# Mutating a minibinder against an Endozoicomonas helicase

The target is a helicase from Endozoicomonas, possibly just one domain of it.

Target sequence: MKFRMLLWILGQMMKRASKKSAAFQKTLKDQNLTFQLSSKDGVARHFVVKDEKVYPKSGTTSEPTFELSFSSAKKGFEILTAKKSQVAFMKGVQEKDIIASGDLSKIMWFQSMTAAMKR

Starting binder sequence: DKSIIEAIANLIKFLIRAGGDSEEYSEMIDLIKAIAKYSSSSSDEDKKKKRIKELINRLMNIAIRILEKQEDEPSDELQKIFLLLQILKNQ

Backbone model:
């Protein structure tokens, strides 16, 4: 429940930040991609980024530019809500709580985008 | 390989700037020496790759412990080096 709600809230926050936050708007410039956030226990959303906007979508997509797959919804919630989210992400990948796949440069973009959103 | 050694050197460079205690630095130095020793050894290549991967994992775990102690998030450059090592160690 918490992780599913968090992914929906994250989508709403990104839509708001795309209209209100100069730092976040800068991260969207010239981006055209789809990313997926999921957990092994079945929670998923994907997000289309284009034209300096974010379009959250429910469920999975077949060919995301990259995917972050969390070992469980609980771990996904813990990592995405961590105070130091960049260290939590690095630790999650090292400990295999996150399986990152797809375009590495866009995964690095995701970390920059989430950092801009927390300001 | 040369790319892996360069990435390890860069990781340590940034970790020294982030700050760690003397025990963490000593452990990192010992791991660097071990990686260099195994890289130049006459052991078979599959055995060397497995042992080097284990040593890199220990180094990356020390890095996480140091970064968890810091007040601020790591730099973008450090995060890139860490992800590069994730890829290289599995090759």
């Amino acid at each position: 429940m918490k992780f599913r709600m968090l992914l929906w809230i994250l989508g709403q926050m990104m839509k708001r930040a795309s209209k209100k936050s100069a730092a976040f708007q800068k991260t969207l410039k010239d981006q055209n991609l789809t990313f997926q956030l999921s957990s092994k226990d079945g929670v998923a959303r994907h997000f289309v980024v284009k034209d300096e906007k974010v379009y959250p979508k429910s469920g999975t997509t077949s060919e995301p530019t990259f995917e972050l797959s969390f070992s469980s919804a609980k771990k996904g919630f813990e990592i995405l809500t961590a105070k130091k989210s960049q260290v939590a992400f690095m630790k999650g990948v090292q400990e295999k709580d996150i399986i990152a796949s797809g375009d590495l440069s866009k995964i690095m973009w995701f970390q920059s985008m989430t950092a801009a959103m927390k300001r | 390989d040369k790319s892996i050694i360069e990435a390890i050197a860069n990781l340590i460079k940034f970790l020294i700037r982030a700050g760690g205690d003397s025990e963490e630095y000593s452990e990192m130095i010992d791991l660097i020496k071990a990686i260099a020793k195994y890289s130049s050894s006459s052991s078979d290549e599959d055995k060397k790759k497995k042992r080097i991967k284990e040593l890199i994992n220990r180094l990356m775990n020390i890095a996480i412990r140091i970064l968890e102690k810091q007040e601020d998030e790591p730099s973008d450059e450090l995060q890139k080096i860490f992800l590069l090592l994730q890829i290289l160690k599995n090759q």

All structures and outcomes here are computed predictions, not measurements.

## N57Y + E73N

N57Y + E73N is far inferior to the starting design by the score. Originally, binder Asn57 in helix 3 hydrogen-bonds to target Gln94, while Glu73, in the following loop, hydrogen-bonds to the backbone of target Ser85, Gln86 and Val87. The mutant cannot be placed reliably on the target. A shorter, neutral asparagine may hold that backbone poorly, though the bulky tyrosine could also be responsible.

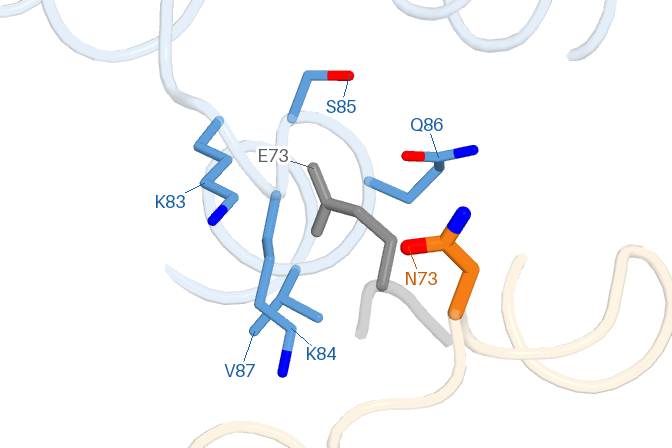
E73N beside target Lys83 through Val87, with the old side chain gray, the new one orange and target residues blue. Each close-up shows one of several predicted models, with close polar atoms joined by dashes; only those that persist from model to model count as bonds in the text.

## L67R + L83Y

Predicted affinity stays about level with L67R + L83Y. In binder helix 3, Arg67 trades leucine's backbone hydrogen bond with target Lys84 for a bond to target Gln86. In helix 4, Tyr83 keeps leucine's contacts with target Leu104 and Met108, adds Phe89 and Ile107, and hydrogen-bonds to Gln111. Binder Glu73 loses part of its hold, which may offset these gains. The starting design remains the current lead.

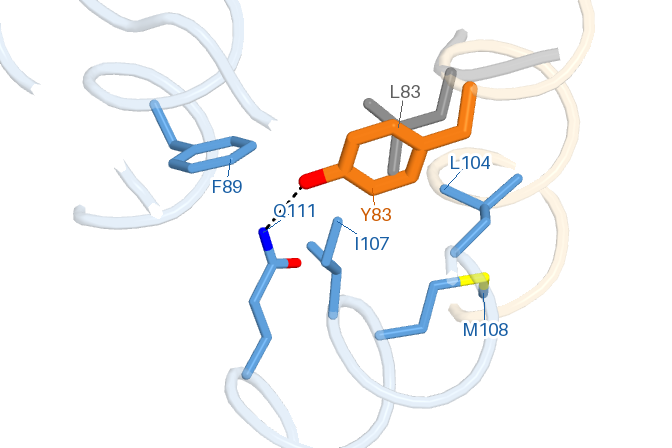
L83Y among target Phe89, Leu104, Ile107, Met108 and Gln111.

## E71A + E73R

The loop mutations E71A + E73R are predicted to destabilize the complex greatly. Binder Glu71 only grazes target Lys84, whereas Glu73 bonds to the neighboring target backbone. Arginine cannot accept hydrogen bonds as glutamate does, and its charge may repel Lys84. With no dependable model of the mutant complex, that remains an inference.

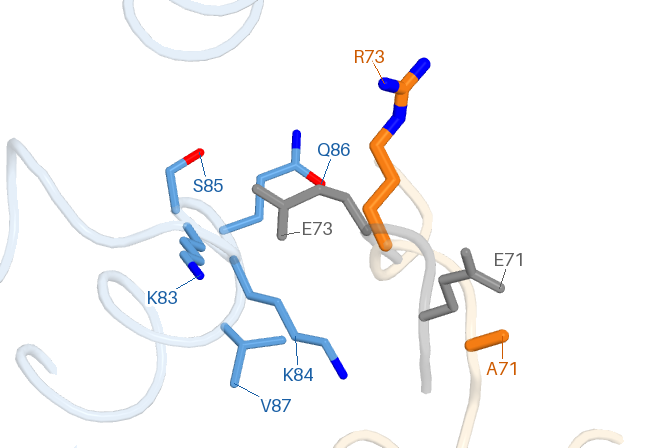
E71A + E73R near target Lys83 through Val87.

## F82V + I87W

With F82V + I87W, predicted affinity rises sharply. Both mutations lie in binder helix 4. Where Ile87 touches only target Leu104, the broad ring of Trp87 also reaches Ala100, Ser101 and Ile107. The smaller Val82 keeps phenylalanine's contact with target Met90 but leaves Gln94. Nearby, binder Gln86 shifts its hydrogen bond from target Gln94 to the backbone of Met90.

Burying more nonpolar surface and settling closer around Met90 could both help, so neither mutation takes sole credit. Both carry forward in the current lead.

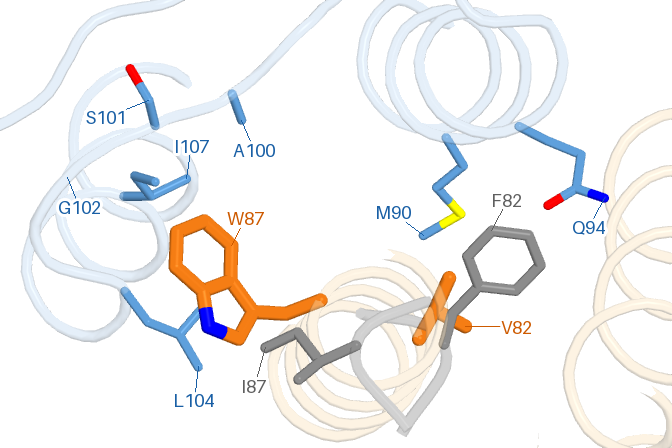
F82V + I87W with target Met90, Gln94, Ala100, Ser101, Leu104 and Ile107.

## K80E + L83K

By the model, K80E + L83K is much less likely to bind than the current lead. Before mutation, binder Lys80 rests on target Met108, and Leu83 sits against target Leu104, Ile107 and Met108. Afterward, no convincing bound arrangement emerges. Pushing a charged lysine into this hydrophobic patch is probably costly, and the charge reversal at position 80 may add to that.

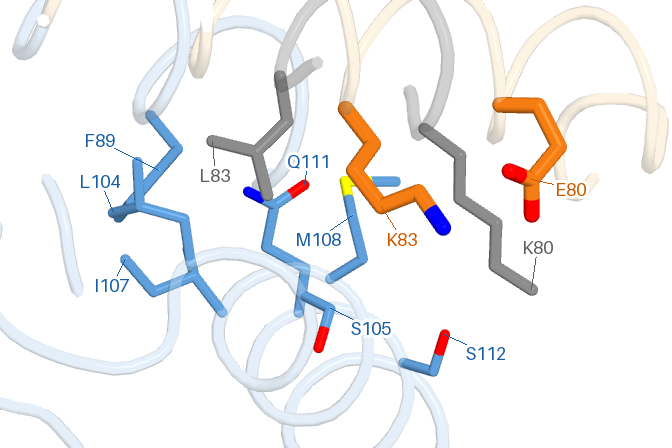
K80E + L83K facing target Phe89, Leu104, Ile107 and Met108.

## E68P + E73R

Predicted affinity falls steeply for E68P + E73R. The mutant, whose placement is uncertain, removes both the binder glutamate that forms a salt bridge with target Lys91 (Glu68) and the one that holds the target backbone (Glu73). Proline may also distort helix 3, since it lacks the amide hydrogen that helices use for internal bonding.

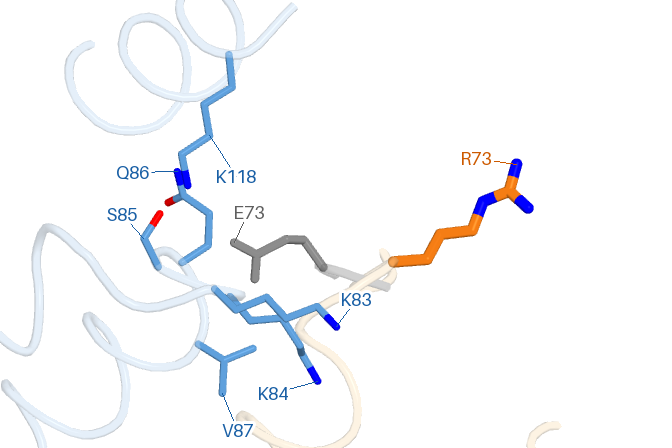
E73R, laid onto the earlier design's pose, near target Lys83 through Val87 and Lys118.

## Q79M + W87Q

Q79M + W87Q is inferior to the current lead by the score. In binder helix 4, Met79 keeps glutamine's contact with target Gln86 but loses Met90. Binder Gln87 retains only target Leu104 from the patch that tryptophan covers. Binder Leu67 and Pro74 also slip off target Val87 and Met90, respectively, so thinner packing overall is a plausible cause.

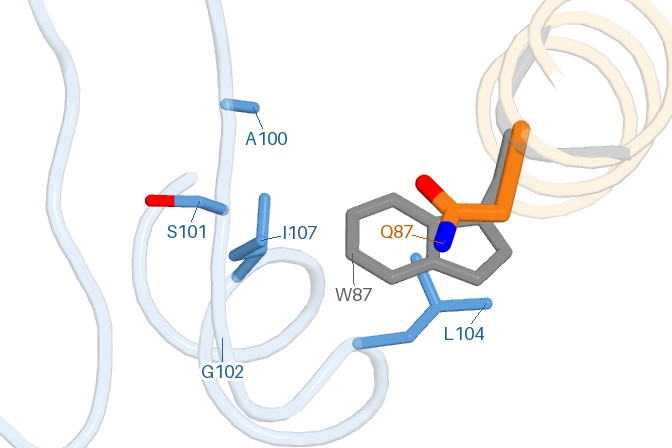
W87Q beside target Ala100, Ser101, Leu104 and Ile107.

## I64L + E73H

A large destabilization of the complex is predicted for I64L + E73H. In the current lead, binder Ile64 nestles against target Met90, Lys91 and Gln94. Leucine is similarly hydrophobic but branches differently, and histidine at binder position 73 is a poor mimic of a carboxylate. Either could spoil the fit, and the modelled complex is too uncertain to say which.

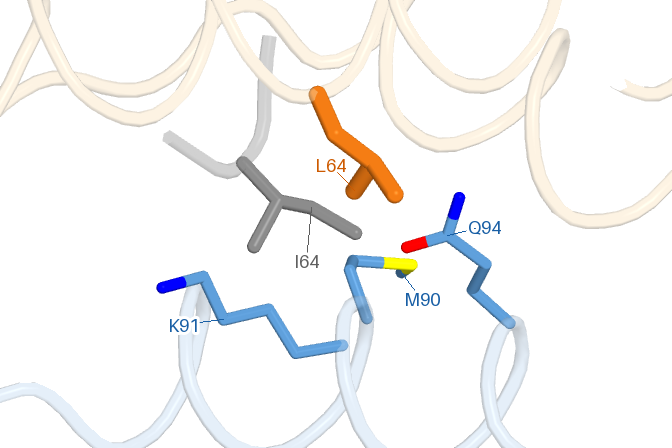
I64L with target Met90, Lys91 and Gln94.

## E68K + K80R

E68K + K80R makes binding far less likely, by the model. Lysine at binder position 68 replaces the salt-bridge partner of target Lys91 with a like charge, making repulsion a reasonable suspect. Arginine keeps the charge of binder Lys80 but might sit differently on target Met108. No trustworthy pose is available to separate these effects.

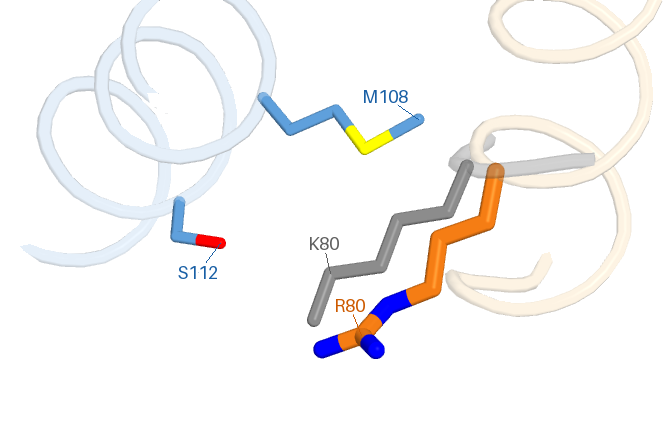
K80R, superimposed on the earlier design's pose, near target Met108 and Ser112.

## E73N + K80E

The pair E73N + K80E proves greatly inferior by the score. The binder again finds no well-defined position on the target. Asn73 may fall short of the target backbone that glutamate reaches, while Glu80 offers target Met108 a shorter hydrocarbon stretch than lysine does.

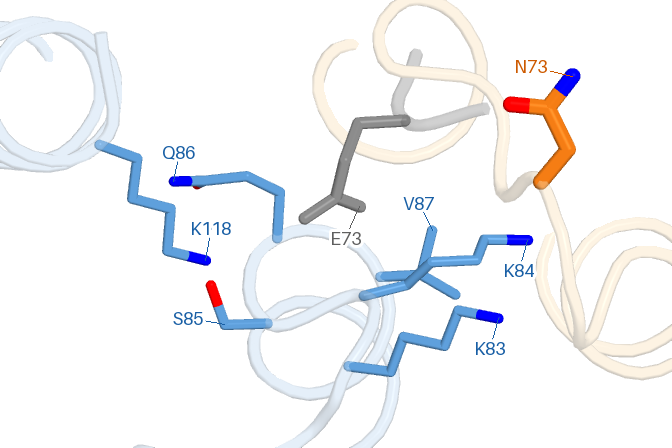
E73N, overlaid on the earlier design's pose, with target Lys83 through Val87 and Lys118.

## E71V + D76S

For E71V + D76S, predicted affinity drops a long way. Binder Glu71 in the loop and Asp76 in helix 4 only brush target Lys84 and Ser112, respectively, so direct contacts do not explain why the mutant lacks a reliable pose. Removing negative charge near a lysine-rich target surface is one possibility.

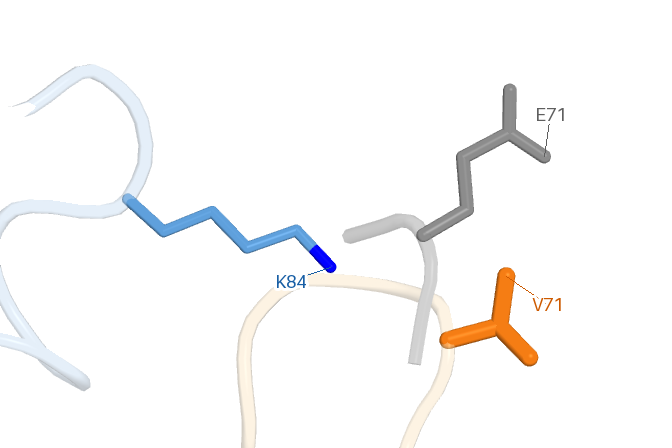
E71V next to target Lys84.

## E73S + V82Q

E73S + V82Q is predicted to destabilize the complex severely. Serine at binder position 73 may be too short to bond with the backbone of target Ser85 through Val87. At binder position 82, glutamine puts a polar amide where valine meets target Met90. Both explanations are tentative, because the mutant's binding geometry is unresolved.

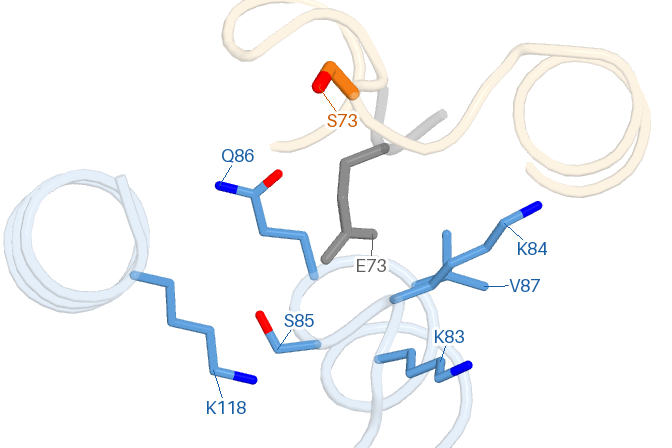
E73S alongside target Lys83 through Val87 and Lys118.

## L67W + K80W

The model rates L67W + K80W much less likely to bind. In the current lead, binder Leu67 fits against target Val87 and Met90, and Lys80 against target Met108. The double tryptophan mutant yields no credible complex, perhaps because one or both sites lack room for so large a ring.

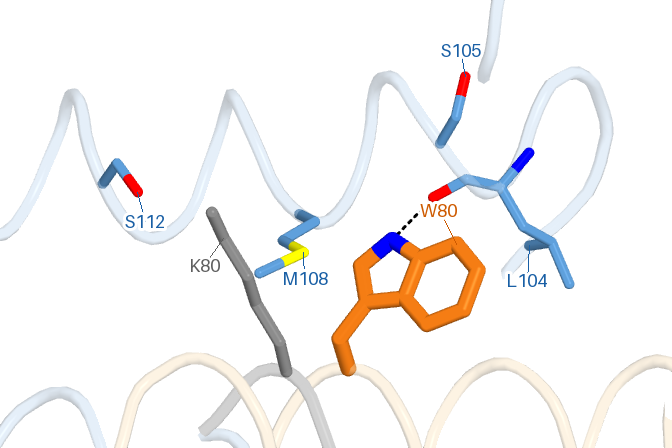
K80W near target Leu104, Ser105, Met108 and Ser112.

## R58K + W87Q

By the score, R58K + W87Q is far inferior to the current lead. Binder position 58, in helix 3, makes no lasting target contact with either side chain. Replacing Trp87 leaves only glancing contact with target Ala100 and Leu104. Binder Gln86 regains its hydrogen bond to target Gln94, but binder Met60 and Leu67 come away from target Gln94 and Met90, respectively. The lost packing may outweigh the recovered bond.

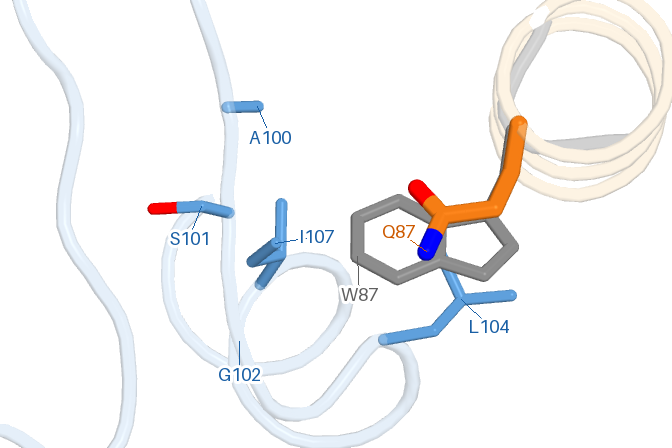
W87Q with target Ala100 through Gly102, Leu104 and Ile107.

## M60N + N61L

Predicted affinity falls heavily with M60N + N61L. Both positions in binder helix 3 face target Gln94. Asn60 hardly reaches the residue that methionine leans on, and Leu61 touches it but cannot supply asparagine's hydrogen bond. This suggests that Gln94 is best served by partners with both sufficient reach and polar ends.

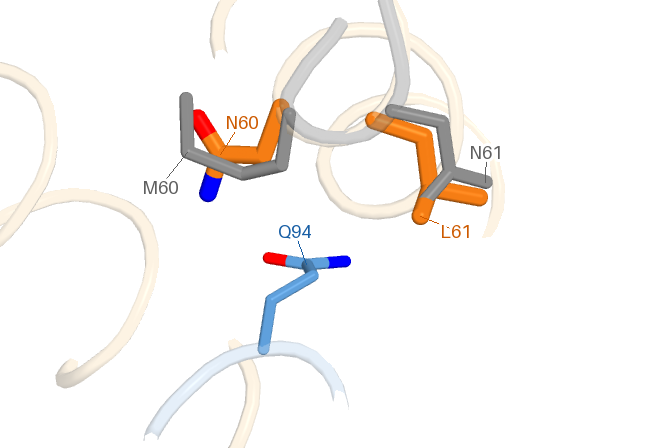
M60N + N61L around target Gln94.

## P74F + Q79T

P74F + Q79T strongly destabilizes the complex in the prediction. Binder Pro74 lies against target Val87 and Met90, and binder Gln79 against target Gln86 and Met90, but their replacements cannot be located with confidence. Phenylalanine adds bulk and removes proline's restraint on the loop, while threonine shortens the reach from helix 4. Either might matter.

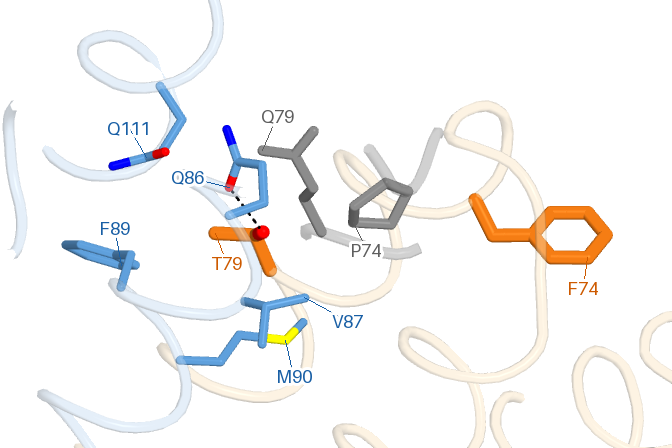
P74F + Q79T beside target Gln86, Val87, Phe89, Met90 and Gln111.

## M60Q + W87Q

M60Q + W87Q is superior to the current lead by the score. Binder Gln60 preserves methionine's packing against target Gln94 and adds a hydrogen bond to it. Binder Gln87 merely skims target Leu104. Elsewhere, binder Glu68, Pro74 and Asp76 gain contacts with target Val87, Gln86 and Met108, respectively, while binder Asn57 and Leu67 give up hydrogen bonds.

Since W87Q fares poorly with other partners, Gln60 is the likelier source of the gain, although it is not tested alone. Both mutations carry forward, joining Val82 in the current lead.

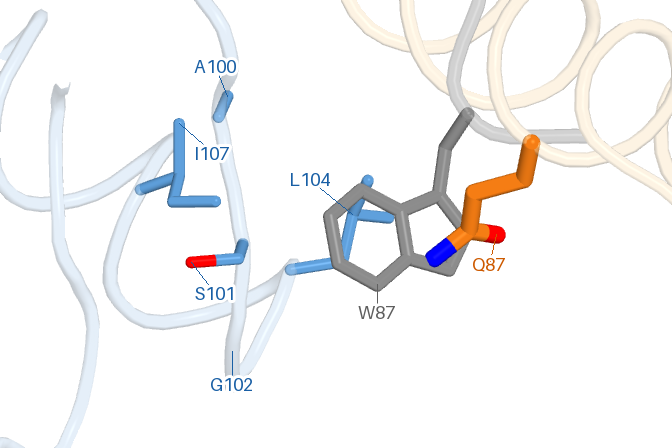
W87Q near target Ala100, Ser101, Gly102, Leu104 and Ile107.

## Q60I + E71S

Q60I + E71S is far less likely to bind than the updated lead, by the model. Binder Ile60 still touches target Gln94 but cannot hydrogen-bond through its side chain, and Ser71, like glutamate, scarcely meets target Lys84. Binder Leu83 and Gln86 also lose interactions with target Val93. The result fits a useful role for the Gln60 amide, though the loop's lost charge may contribute.

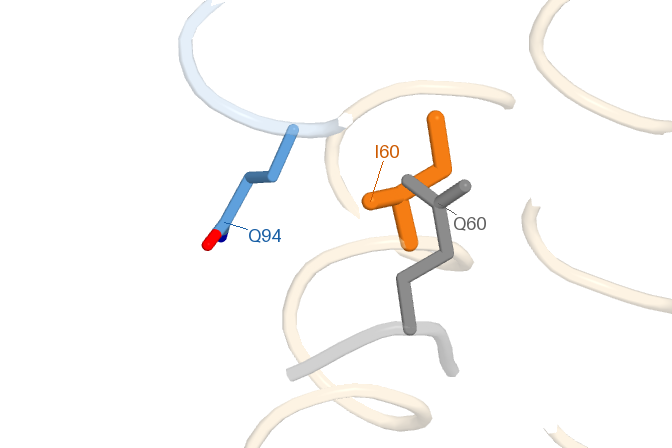
Q60I facing target Gln94.

## S43P + E71G

With S43P + E71G, predicted affinity plunges. Binder loop position 43 has no persistent target contact before or after, and Gly71 loses only a faint touch on target Lys84. The contacts do not account for the drop, although proline and glycine could each alter loop shape. Neither mutation is kept.

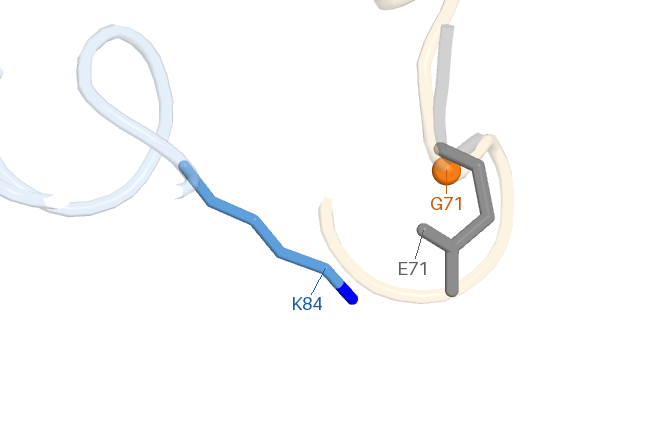
E71G near target Lys84.

## The final design and what the target wants

The best design overall is M60Q + F82V + I87Q relative to the start. It is far superior to the starting design by the score, and its interface is predicted with confidence.

Final binder sequence: DKSIIEAIANLIKFLIRAGGDSEEYSEMIDLIKAIAKYSSSSSDEDKKKKRIKELINRLQNIAIRILEKQEDEPSDELQKIVLLLQQLKNQ

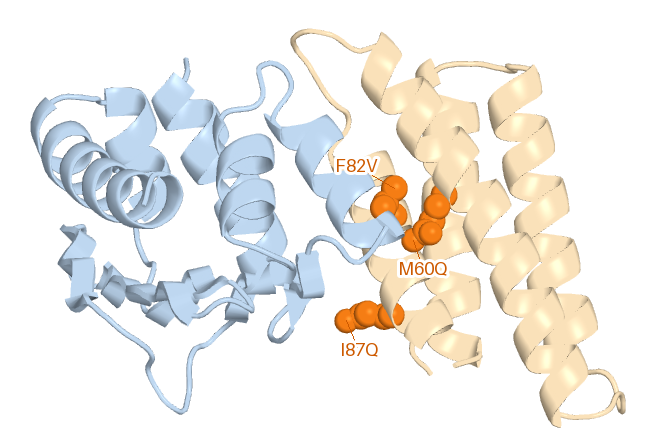
The whole final complex, with the target pale blue, the binder pale orange and side chains that differ from the start as orange spheres.

The predictions favor a binder that surrounds target Gln94 with hydrogen-bonding partners, here Asn57, Gln60 and Asn61, while binder Gln86 bonds to the backbone of target Val93. At binder position 60, glutamine appears to offer a useful combination of length and polarity.

They also favor moderately sized nonpolar side chains at the center: binder Ile64 and Val82 against target Met90, and binder Leu83 against target Met90, Val93, Leu104 and Met108. Binder Asp76, Gln79, Lys80 and Leu84 extend that packing. Tyrosine at position 83 is tolerated alongside L67R, and tryptophan at position 87 is dispensable when Gln60 is present.

Around the binder's loop, the predictions favor keeping Glu68 for its salt bridge to target Lys91, along with Glu71, Glu73 and Pro74. Every mutant that changes one of these fares much worse, although each carries a second mutation, and neither Glu71 nor Glu73 is among the final design's main contacts. By the model, the changes to avoid are stripping acidic residues from this region, placing a charge at position 83, introducing tryptophans at 67 and 80 together, and replacing the amides at 60 or 61 with purely hydrocarbon side chains.